# Reading a nanobody interface on quinolinate phosphoribosyl transferase

A tyrosine on a β-strand marks this binding site, with hydrophobic residues and acidic side chains nearby. It belongs to the target, the C-terminal domain of quinolinate phosphoribosyl transferase from Enterobacterales, and the binder is a nanobody. Every structure and effect described here comes from a computational prediction, not a measurement.

Target sequence: MGLSDAFLIKENHIIAAGSIKNAVEQAFWLHDDVPVEVEVESLDELQQALEAGADIVMLDNFSVDMMRQAVALTQQRAQLEVSGNVTHETLREYAETGVDYISVGALTKHVTALDLSMRFN

Starting nanobody: EVQLVESGGGVVQPGGSLRLSCAASGFTFSDYAMSWVRQAPGKGPEWVSSIIGSEDGALYADSVKGRFTISRDNSKNTLYLQMNSLRPEDTALYYCARDIDLRGSLRIPLNPKHSSQGTLVTVSS

A model of the two together, with the target as the first chain:
């Protein structure tokens, strides 16, 4: 088994890279068979992540209504992930929007995360 | 073509045990996390358990912790669910789902797709 690493692209990496597109391309350059997850805060950023070919998009701070809009915009081009408390009500409520996953944590003891620390130029 | 085929369901008394299997084909099994999901009659899907591709990380719903064990055999492309101390509320159609393996992190699938009929588990006295 090779390492099942994935790139998690957050706001500070996006700023340093200049765009979501650049950040995603840099991640794929490092390892072209590793899934890329991008954290976005708006539907506009979601569109950019989708055009860049992100595999998973984390919808940060989206309302249920925005989650529904995100699902419609994505058209299954990527998997959609949200965070929140795991309860019967949140599982039902979020499932009804059509998002694909609810996050249960960033890291486990069996995962090596690649640090995409920013280099400002 | 991705295919997932579930088996091992049946009728058991409360307190009994069953072992479910999910045979996978059409993809590189070890590259993916896998989940078990169940759907009781008249209810929506309920996530049960997930396991990463390396077999070393698993997560369980509170309702099954300590009673169910997820496992996989990557050499046989097969996912398992050992179900012990079964209760009437475990009665459901059980099916497996393929998930993306993100750095060994686990996700709870909210809208898992079915690729087959699943396997029915009935727990009744």

Numbering is sequential along each chain and follows no antibody scheme, and the target's tyrosine is Tyr101. Each mutant is built on and compared with the baseline, the best design so far, which at first is the starting nanobody.

## 1. p.Leu59Trp

Problem: Binder Leu59 lies just past CDR2. What does tryptophan do here?

Solution: The replacement is predicted to be damaging. Leucine rests against target Val104, whereas the model cannot place the mutant reliably. The broad indole may be too large for this spot.

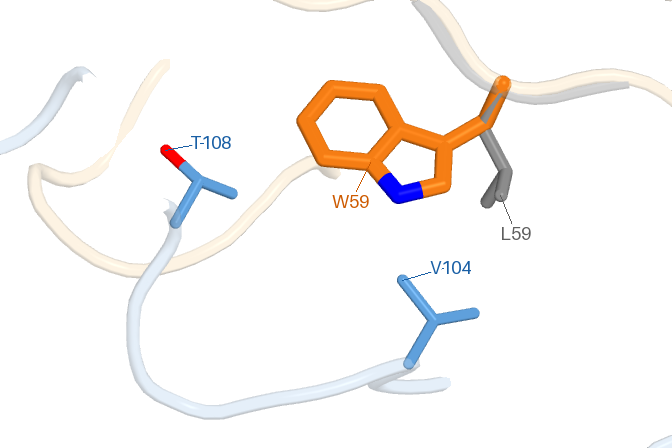
p.Leu59Trp is overlaid on the baseline pose, with the old side chain gray, the new one orange, and target Val104 and Thr108 blue. Throughout, dashed lines are the polar contacts of just the one model drawn; the text follows the consensus of the predictions, so the two can differ.

## 2. p.Leu59Phe

Problem: How does phenylalanine, a smaller aromatic residue, fare at the same position?

Solution: Predicted affinity is lower, and no dependable pose emerges. Both rings are hydrophobic, so the contact with target Val104 probably depends on leucine's size and shape. Leu59 stays.

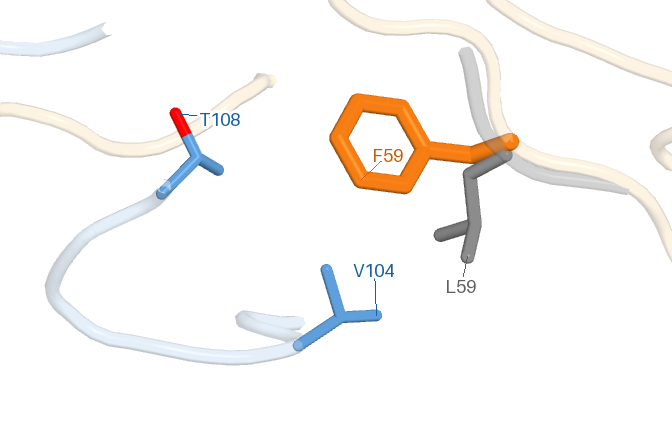
p.Leu59Phe is overlaid on the baseline pose beside target Val104 and Thr108.

## 3. p.Ile100Leu

Problem: What happens when binder Ile100, in CDR3, becomes its isomer leucine?

Solution: The replacement is predicted to be tolerated. Either side chain touches target Ile56, suggesting that the branch point matters little, although binder Leu102 loses its own contact with that residue. The baseline keeps isoleucine.

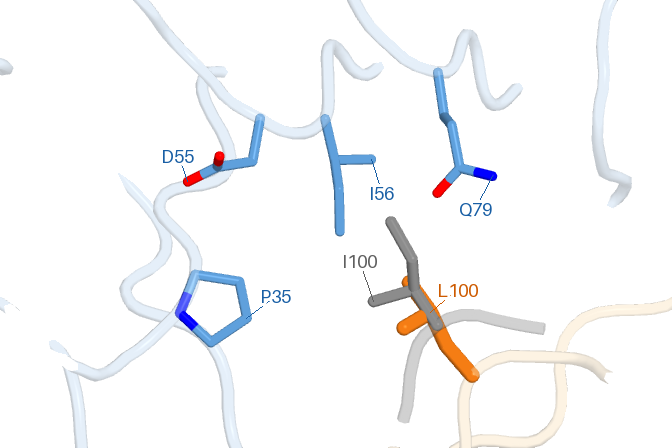
p.Ile100Leu is shown with target Pro35, Asp55, Ile56 and Gln79.

## 4. p.Asn111Gly

Problem: Glycine removes the side chain of binder Asn111, late in CDR3. What follows?

Solution: The modelled interaction gets weaker. Asparagine lies against target Ala95 and hydrogen-bonds to the backbone of Ala95 and Val99. The mutant has no clear pose, plausibly because glycine both removes the amide and loosens the loop.

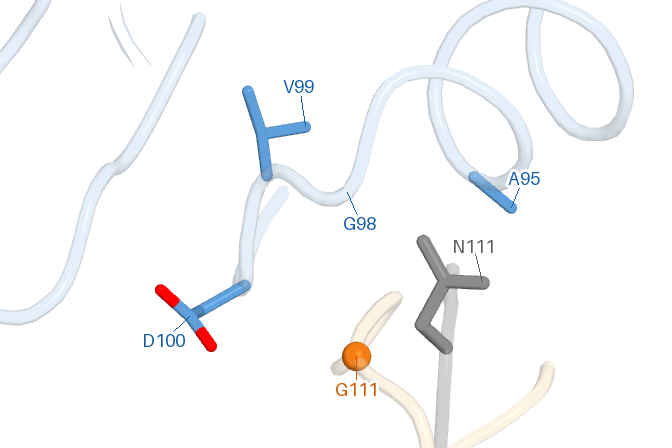
p.Asn111Gly is shown with target Ala95, Gly98, Val99 and Asp100.

## 5. p.Gly57Leu

Problem: What comes of putting leucine in place of binder Gly57, in CDR2?

Solution: Predicted affinity is about the same. Glycine has no consistent partner, while leucine reaches target Leu107. Elsewhere, binder Leu102 loses touch with target Ile56. An added contact need not bring a net gain, and this replacement is not kept.

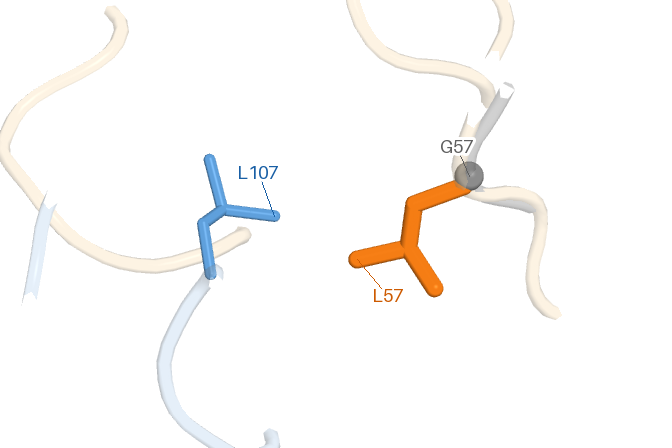
p.Gly57Leu is shown near target Leu107, with the old binder overlaid on the new pose.

## 6. p.Ile108Tyr

Problem: How does the design respond to tyrosine at binder Ile108, in CDR3?

Solution: It is less likely to bind, by the model. Isoleucine nestles among target Val86, Leu91, Ile102 and Val104, and its backbone hydrogen-bonds to that of Ile102. The mutant's placement is uncertain. A long ring with a polar tip probably fits this aliphatic cluster poorly.

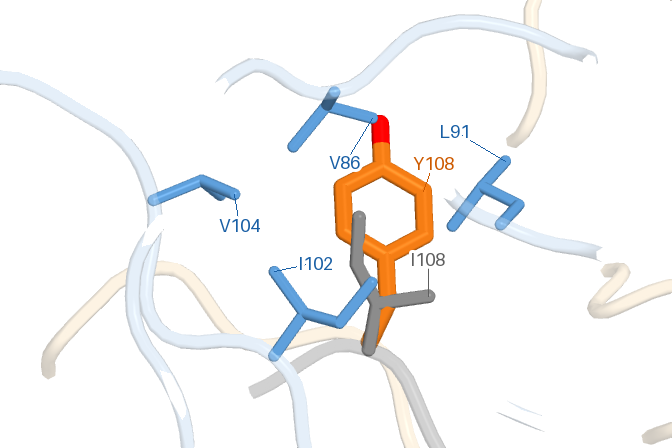
p.Ile108Tyr is shown with target Val86, Leu91, Ile102 and Val104.

## 7. p.Asp99Leu

Problem: Binder Asp99 sits at the start of CDR3. What if it becomes an uncharged leucine?

Solution: This is predicted to impair binding. Aspartate contacts target Tyr101, and the mutant has no reliable pose. That contact alone does not explain the preference, though aspartate might help shape the loop.

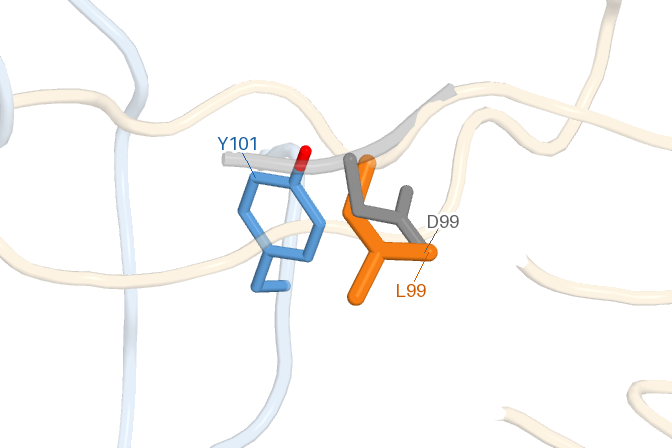
p.Asp99Leu is overlaid on the baseline pose beside target Tyr101.

## 8. p.Pro109Tyr

Problem: What is the effect of exchanging binder Pro109, in CDR3, for tyrosine?

Solution: Predicted affinity falls. Proline lies against target Tyr101, while the mutant cannot be positioned with confidence. Proline also restricts the backbone, which may hold its neighbours, binder Ile108 and Leu110, toward the target.

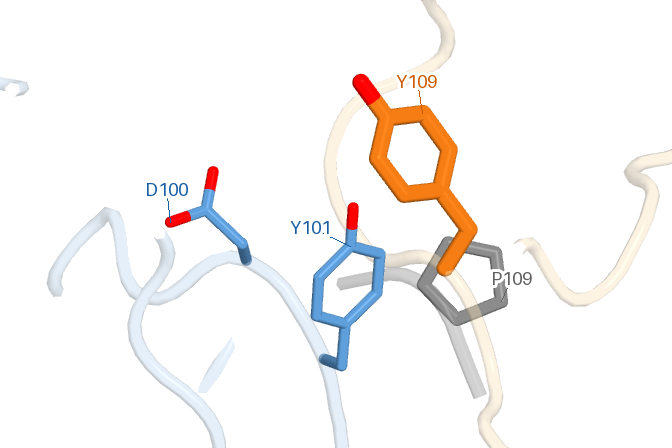
p.Pro109Tyr is shown with target Asp100 and Tyr101.

## 9. p.Asn111Ser

Problem: Serine is small and polar. How does it compare with the binder's Asn111?

Solution: The replacement is predicted to be damaging, and the pose is uncertain. Serine can form hydrogen bonds, but it may be too short to bridge the backbone of target Ala95 and Val99 as asparagine does.

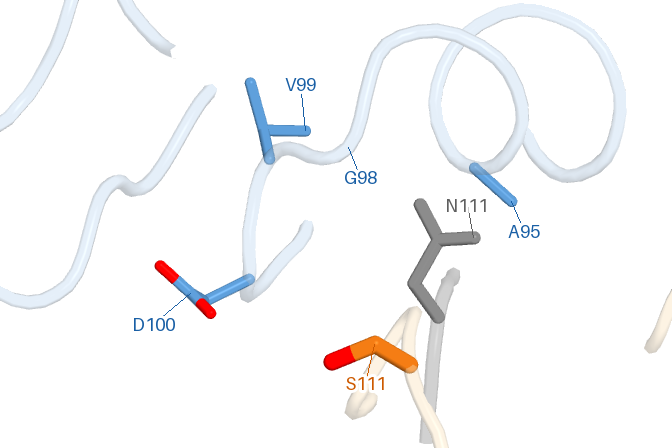
p.Asn111Ser is shown with target Ala95, Gly98, Val99 and Asp100.

## 10. p.Asn111Val

Problem: What about a hydrophobic valine at binder position 111?

Solution: The modelled interaction weakens, leaving no trustworthy pose. Valine could in principle rest against target Ala95, but its side chain cannot supply asparagine's hydrogen bonds, which may account for the loss.

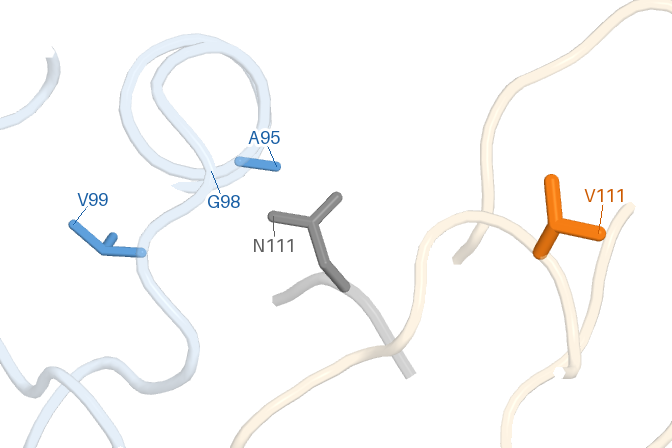
p.Asn111Val is overlaid on the baseline pose near target Ala95, Gly98 and Val99.

## 11. p.Leu110Lys

Problem: Lysine puts a positive charge in place of binder Leu110. How does this mutant fare?

Solution: By the model, it is less likely to bind. Leucine sits among target Leu91, Tyr94, Ala95, Asp100, Tyr101 and Ile102, and pairs its backbone with that of Asp100. The mutant finds no convincing pose, probably because burying a charge between this helix and strand is costly.

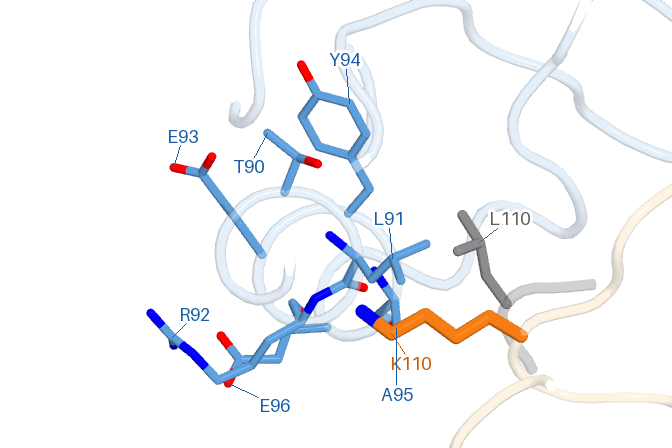
p.Leu110Lys is overlaid on the baseline pose beside target residues Thr90 to Glu96.

## 12. p.Ser54Asn

Problem: What changes when binder Ser54, in CDR2, becomes asparagine?

Solution: The predicted effect is neutral. Serine makes no lasting contact and asparagine only grazes target His110, so the position appears peripheral. Binder Arg103 gains a salt bridge to target Glu81 without a net benefit, and the baseline is unchanged.

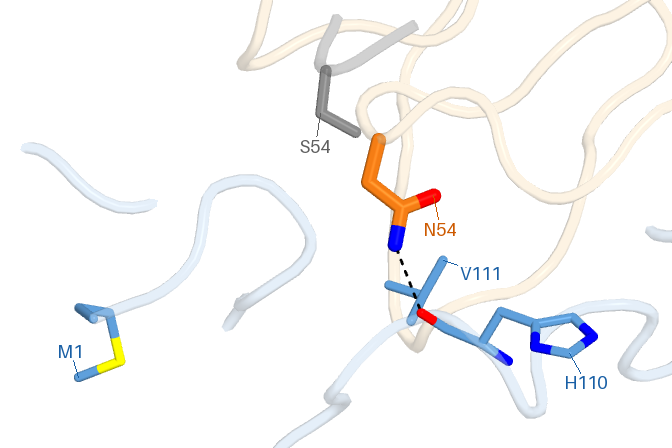
p.Ser54Asn is shown with target Met1, His110 and Val111.

## 13. p.Asn111Thr

Problem: Threonine combines a hydroxyl with a methyl group. What does it do at binder position 111?

Solution: It is predicted to impair binding, and the complex is poorly defined. Like glycine, serine and valine, it lacks the amide that seems suited to the backbone of target Ala95 and Val99.

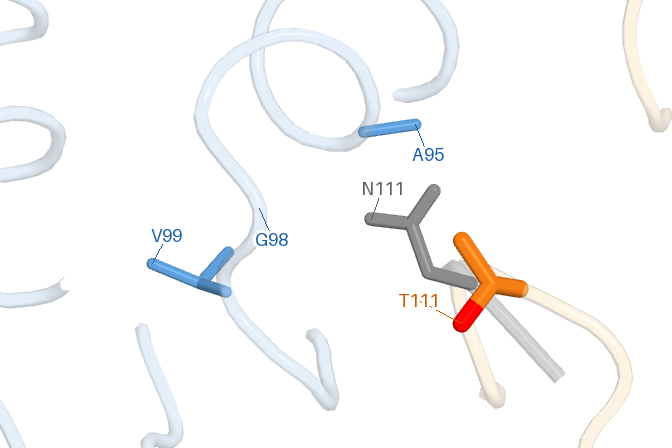
p.Asn111Thr is shown with target Ala95, Gly98 and Val99.

## 14. p.Ile108Asn

Problem: What happens if binder Ile108 becomes asparagine, a compact polar residue?

Solution: Predicted affinity is lower, with no secure pose. An amide is probably a poor partner for target Val86, Leu91, Ile102 and Val104. Together with the tyrosine mutant, this suggests that both shape and hydrophobicity count. The starting nanobody remains the baseline.

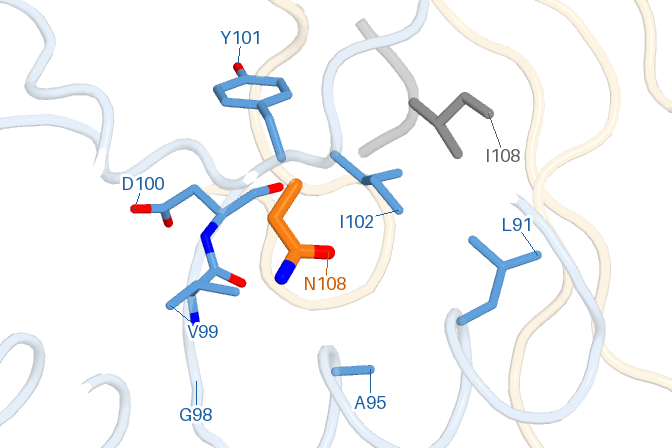
p.Ile108Asn is overlaid on the baseline pose with target residues including Leu91, Ala95, Tyr101 and Ile102.

## 15. p.Leu102Arg

Problem: What results from trading binder Leu102, in CDR3, for a positively charged arginine?

Solution: The replacement is predicted to be strongly advantageous, and this mutant becomes the baseline. Leucine touches target Pro35 and Ile56. Arginine instead lies along target Leu3 and Ser4 and hydrogen-bonds to the Leu3 backbone, while binder Asn111 gains contact with target Gly98. Arginine's reach and hydrogen-bond donors plausibly suit this N-terminal stretch.

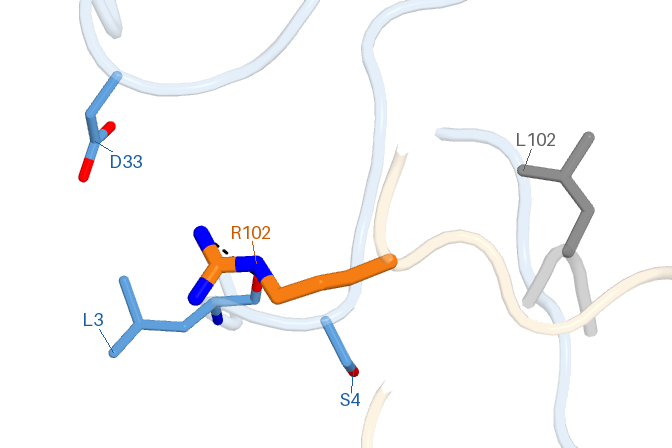
p.Leu102Arg is shown with target Leu3, Ser4 and Asp33, with the old binder overlaid on the new pose.

## 16. p.Asn111Gly

Problem: With Arg102 now in the binder, what does glycine do at position 111?

Solution: The modelled interaction gets much weaker. Asparagine hydrogen-bonds to the backbone of target Ala95 and Val99, touches Gly98 and pairs its main chain with Asp100. Glycine merely brushes Asp100.

The binder also shifts: its Leu59 leaves target Val104, its Lys113 meets target Tyr101, and its Asp101 approaches the like-charged target Asp5. Asn111 thus appears to help position the wider interface, and it stays.

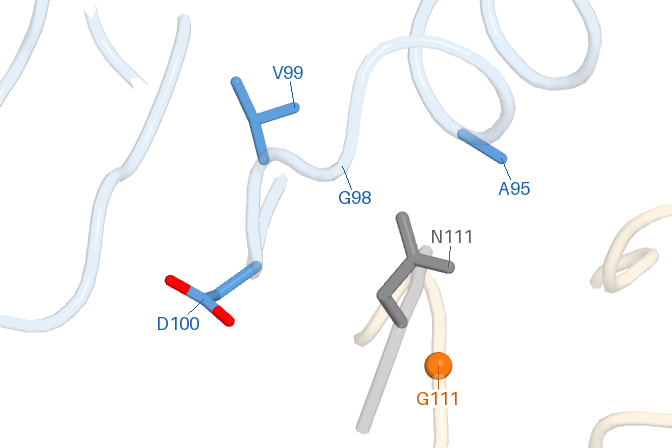
p.Asn111Gly is shown beside target Ala95, Gly98, Val99 and Asp100.

## 17. p.Ile52Tyr

Problem: How does tyrosine compare with binder Ile52, in CDR2?

Solution: It is predicted to improve binding and joins Arg102 in the baseline. Isoleucine makes no regular contact, whereas tyrosine rests against target Leu107 and hydrogen-bonds to the backbone of Gly105. Its longer, hydroxyl-tipped side chain seems to span the gap to this loop. Binder Arg102 also gains packing and a salt bridge with target Asp5, which may contribute.

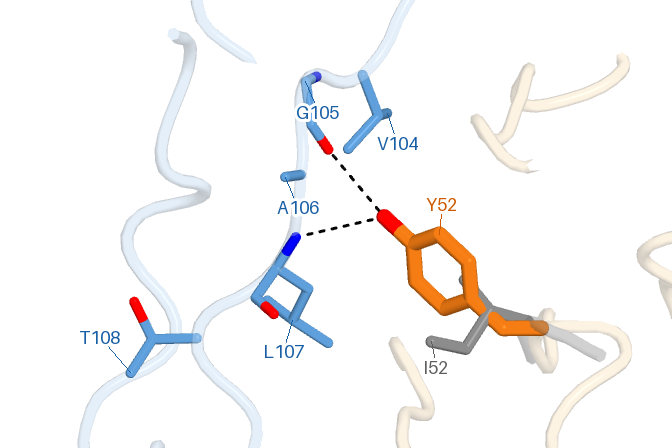
p.Ile52Tyr is shown with target Val104, Gly105, Ala106, Leu107 and Thr108.

## 18. p.Arg107Gln

Problem: Glutamine is polar but uncharged. What happens when it replaces binder Arg107, in CDR3?

Solution: Predicted affinity drops. Arginine forms salt bridges with target Glu37 and Glu81 and lies against Tyr101, while glutamine keeps only the Tyr101 contact. The pose moves, separating binder Tyr52 from target Gly105 and Leu107, and binder Asp56 from its salt-bridge partner, target Lys109. Arginine's charge pairing probably steadies the whole arrangement, and the baseline retains it.

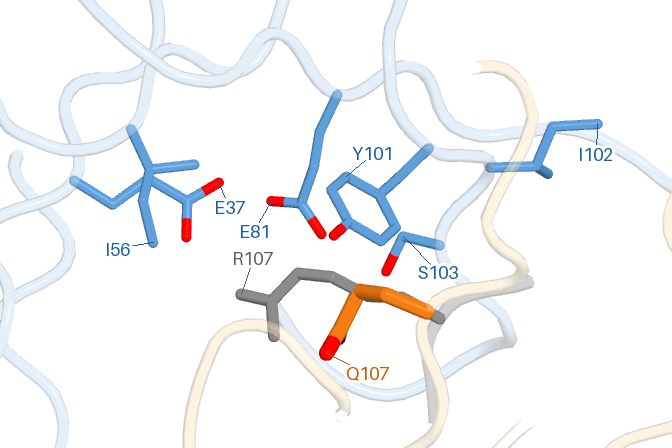
p.Arg107Gln is shown with target residues including Glu37, Glu81 and Tyr101.

## The resulting design

The best design of the series is p.Ile52Tyr/p.Leu102Arg. By the model it is far more likely to bind than the start, although its interface is predicted with only moderate confidence.

Final sequence: EVQLVESGGGVVQPGGSLRLSCAASGFTFSDYAMSWVRQAPGKGPEWVSSIYGSEDGALYADSVKGRFTISRDNSKNTLYLQMNSLRPEDTALYYCARDIDRRGSLRIPLNPKHSSQGTLVTVSS

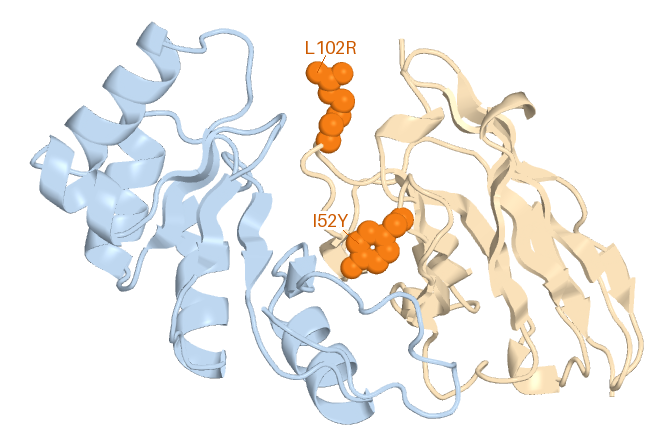
The final complex is shown with the target pale blue, the binder pale orange and the side chains of p.Ile52Tyr/p.Leu102Arg as orange spheres.

## What this target wants from a binder

The predictions favor a CDR3 that pairs its backbone with target Asp100, Ile102 and Val104, on either side of Tyr101. Along this stretch, they favor aliphatic side chains at binder Ile108 and Leu110 for the hydrophobic patch, Pro109 against the target's tyrosine, and the amide of Asn111 for the backbone of target Ala95 and Val99.

Around that core, the model prefers arginine facing acidic residues: binder Arg107 for target Glu37 and Glu81, and binder Arg102 for the N-terminal stretch around target Asp5. It also favors binder Tyr52 at the target's Gly105 to Leu107 loop and binder Leu59 on target Val104. Binder positions 54, 57 and 100 accept the replacements tried, without gain.

In the binder, the predictions argue against aromatic rings at 59, leucine at 99, loss of charge at 107, bulky or polar residues at 108, tyrosine at 109, a positive charge at 110, and giving up the amide at 111.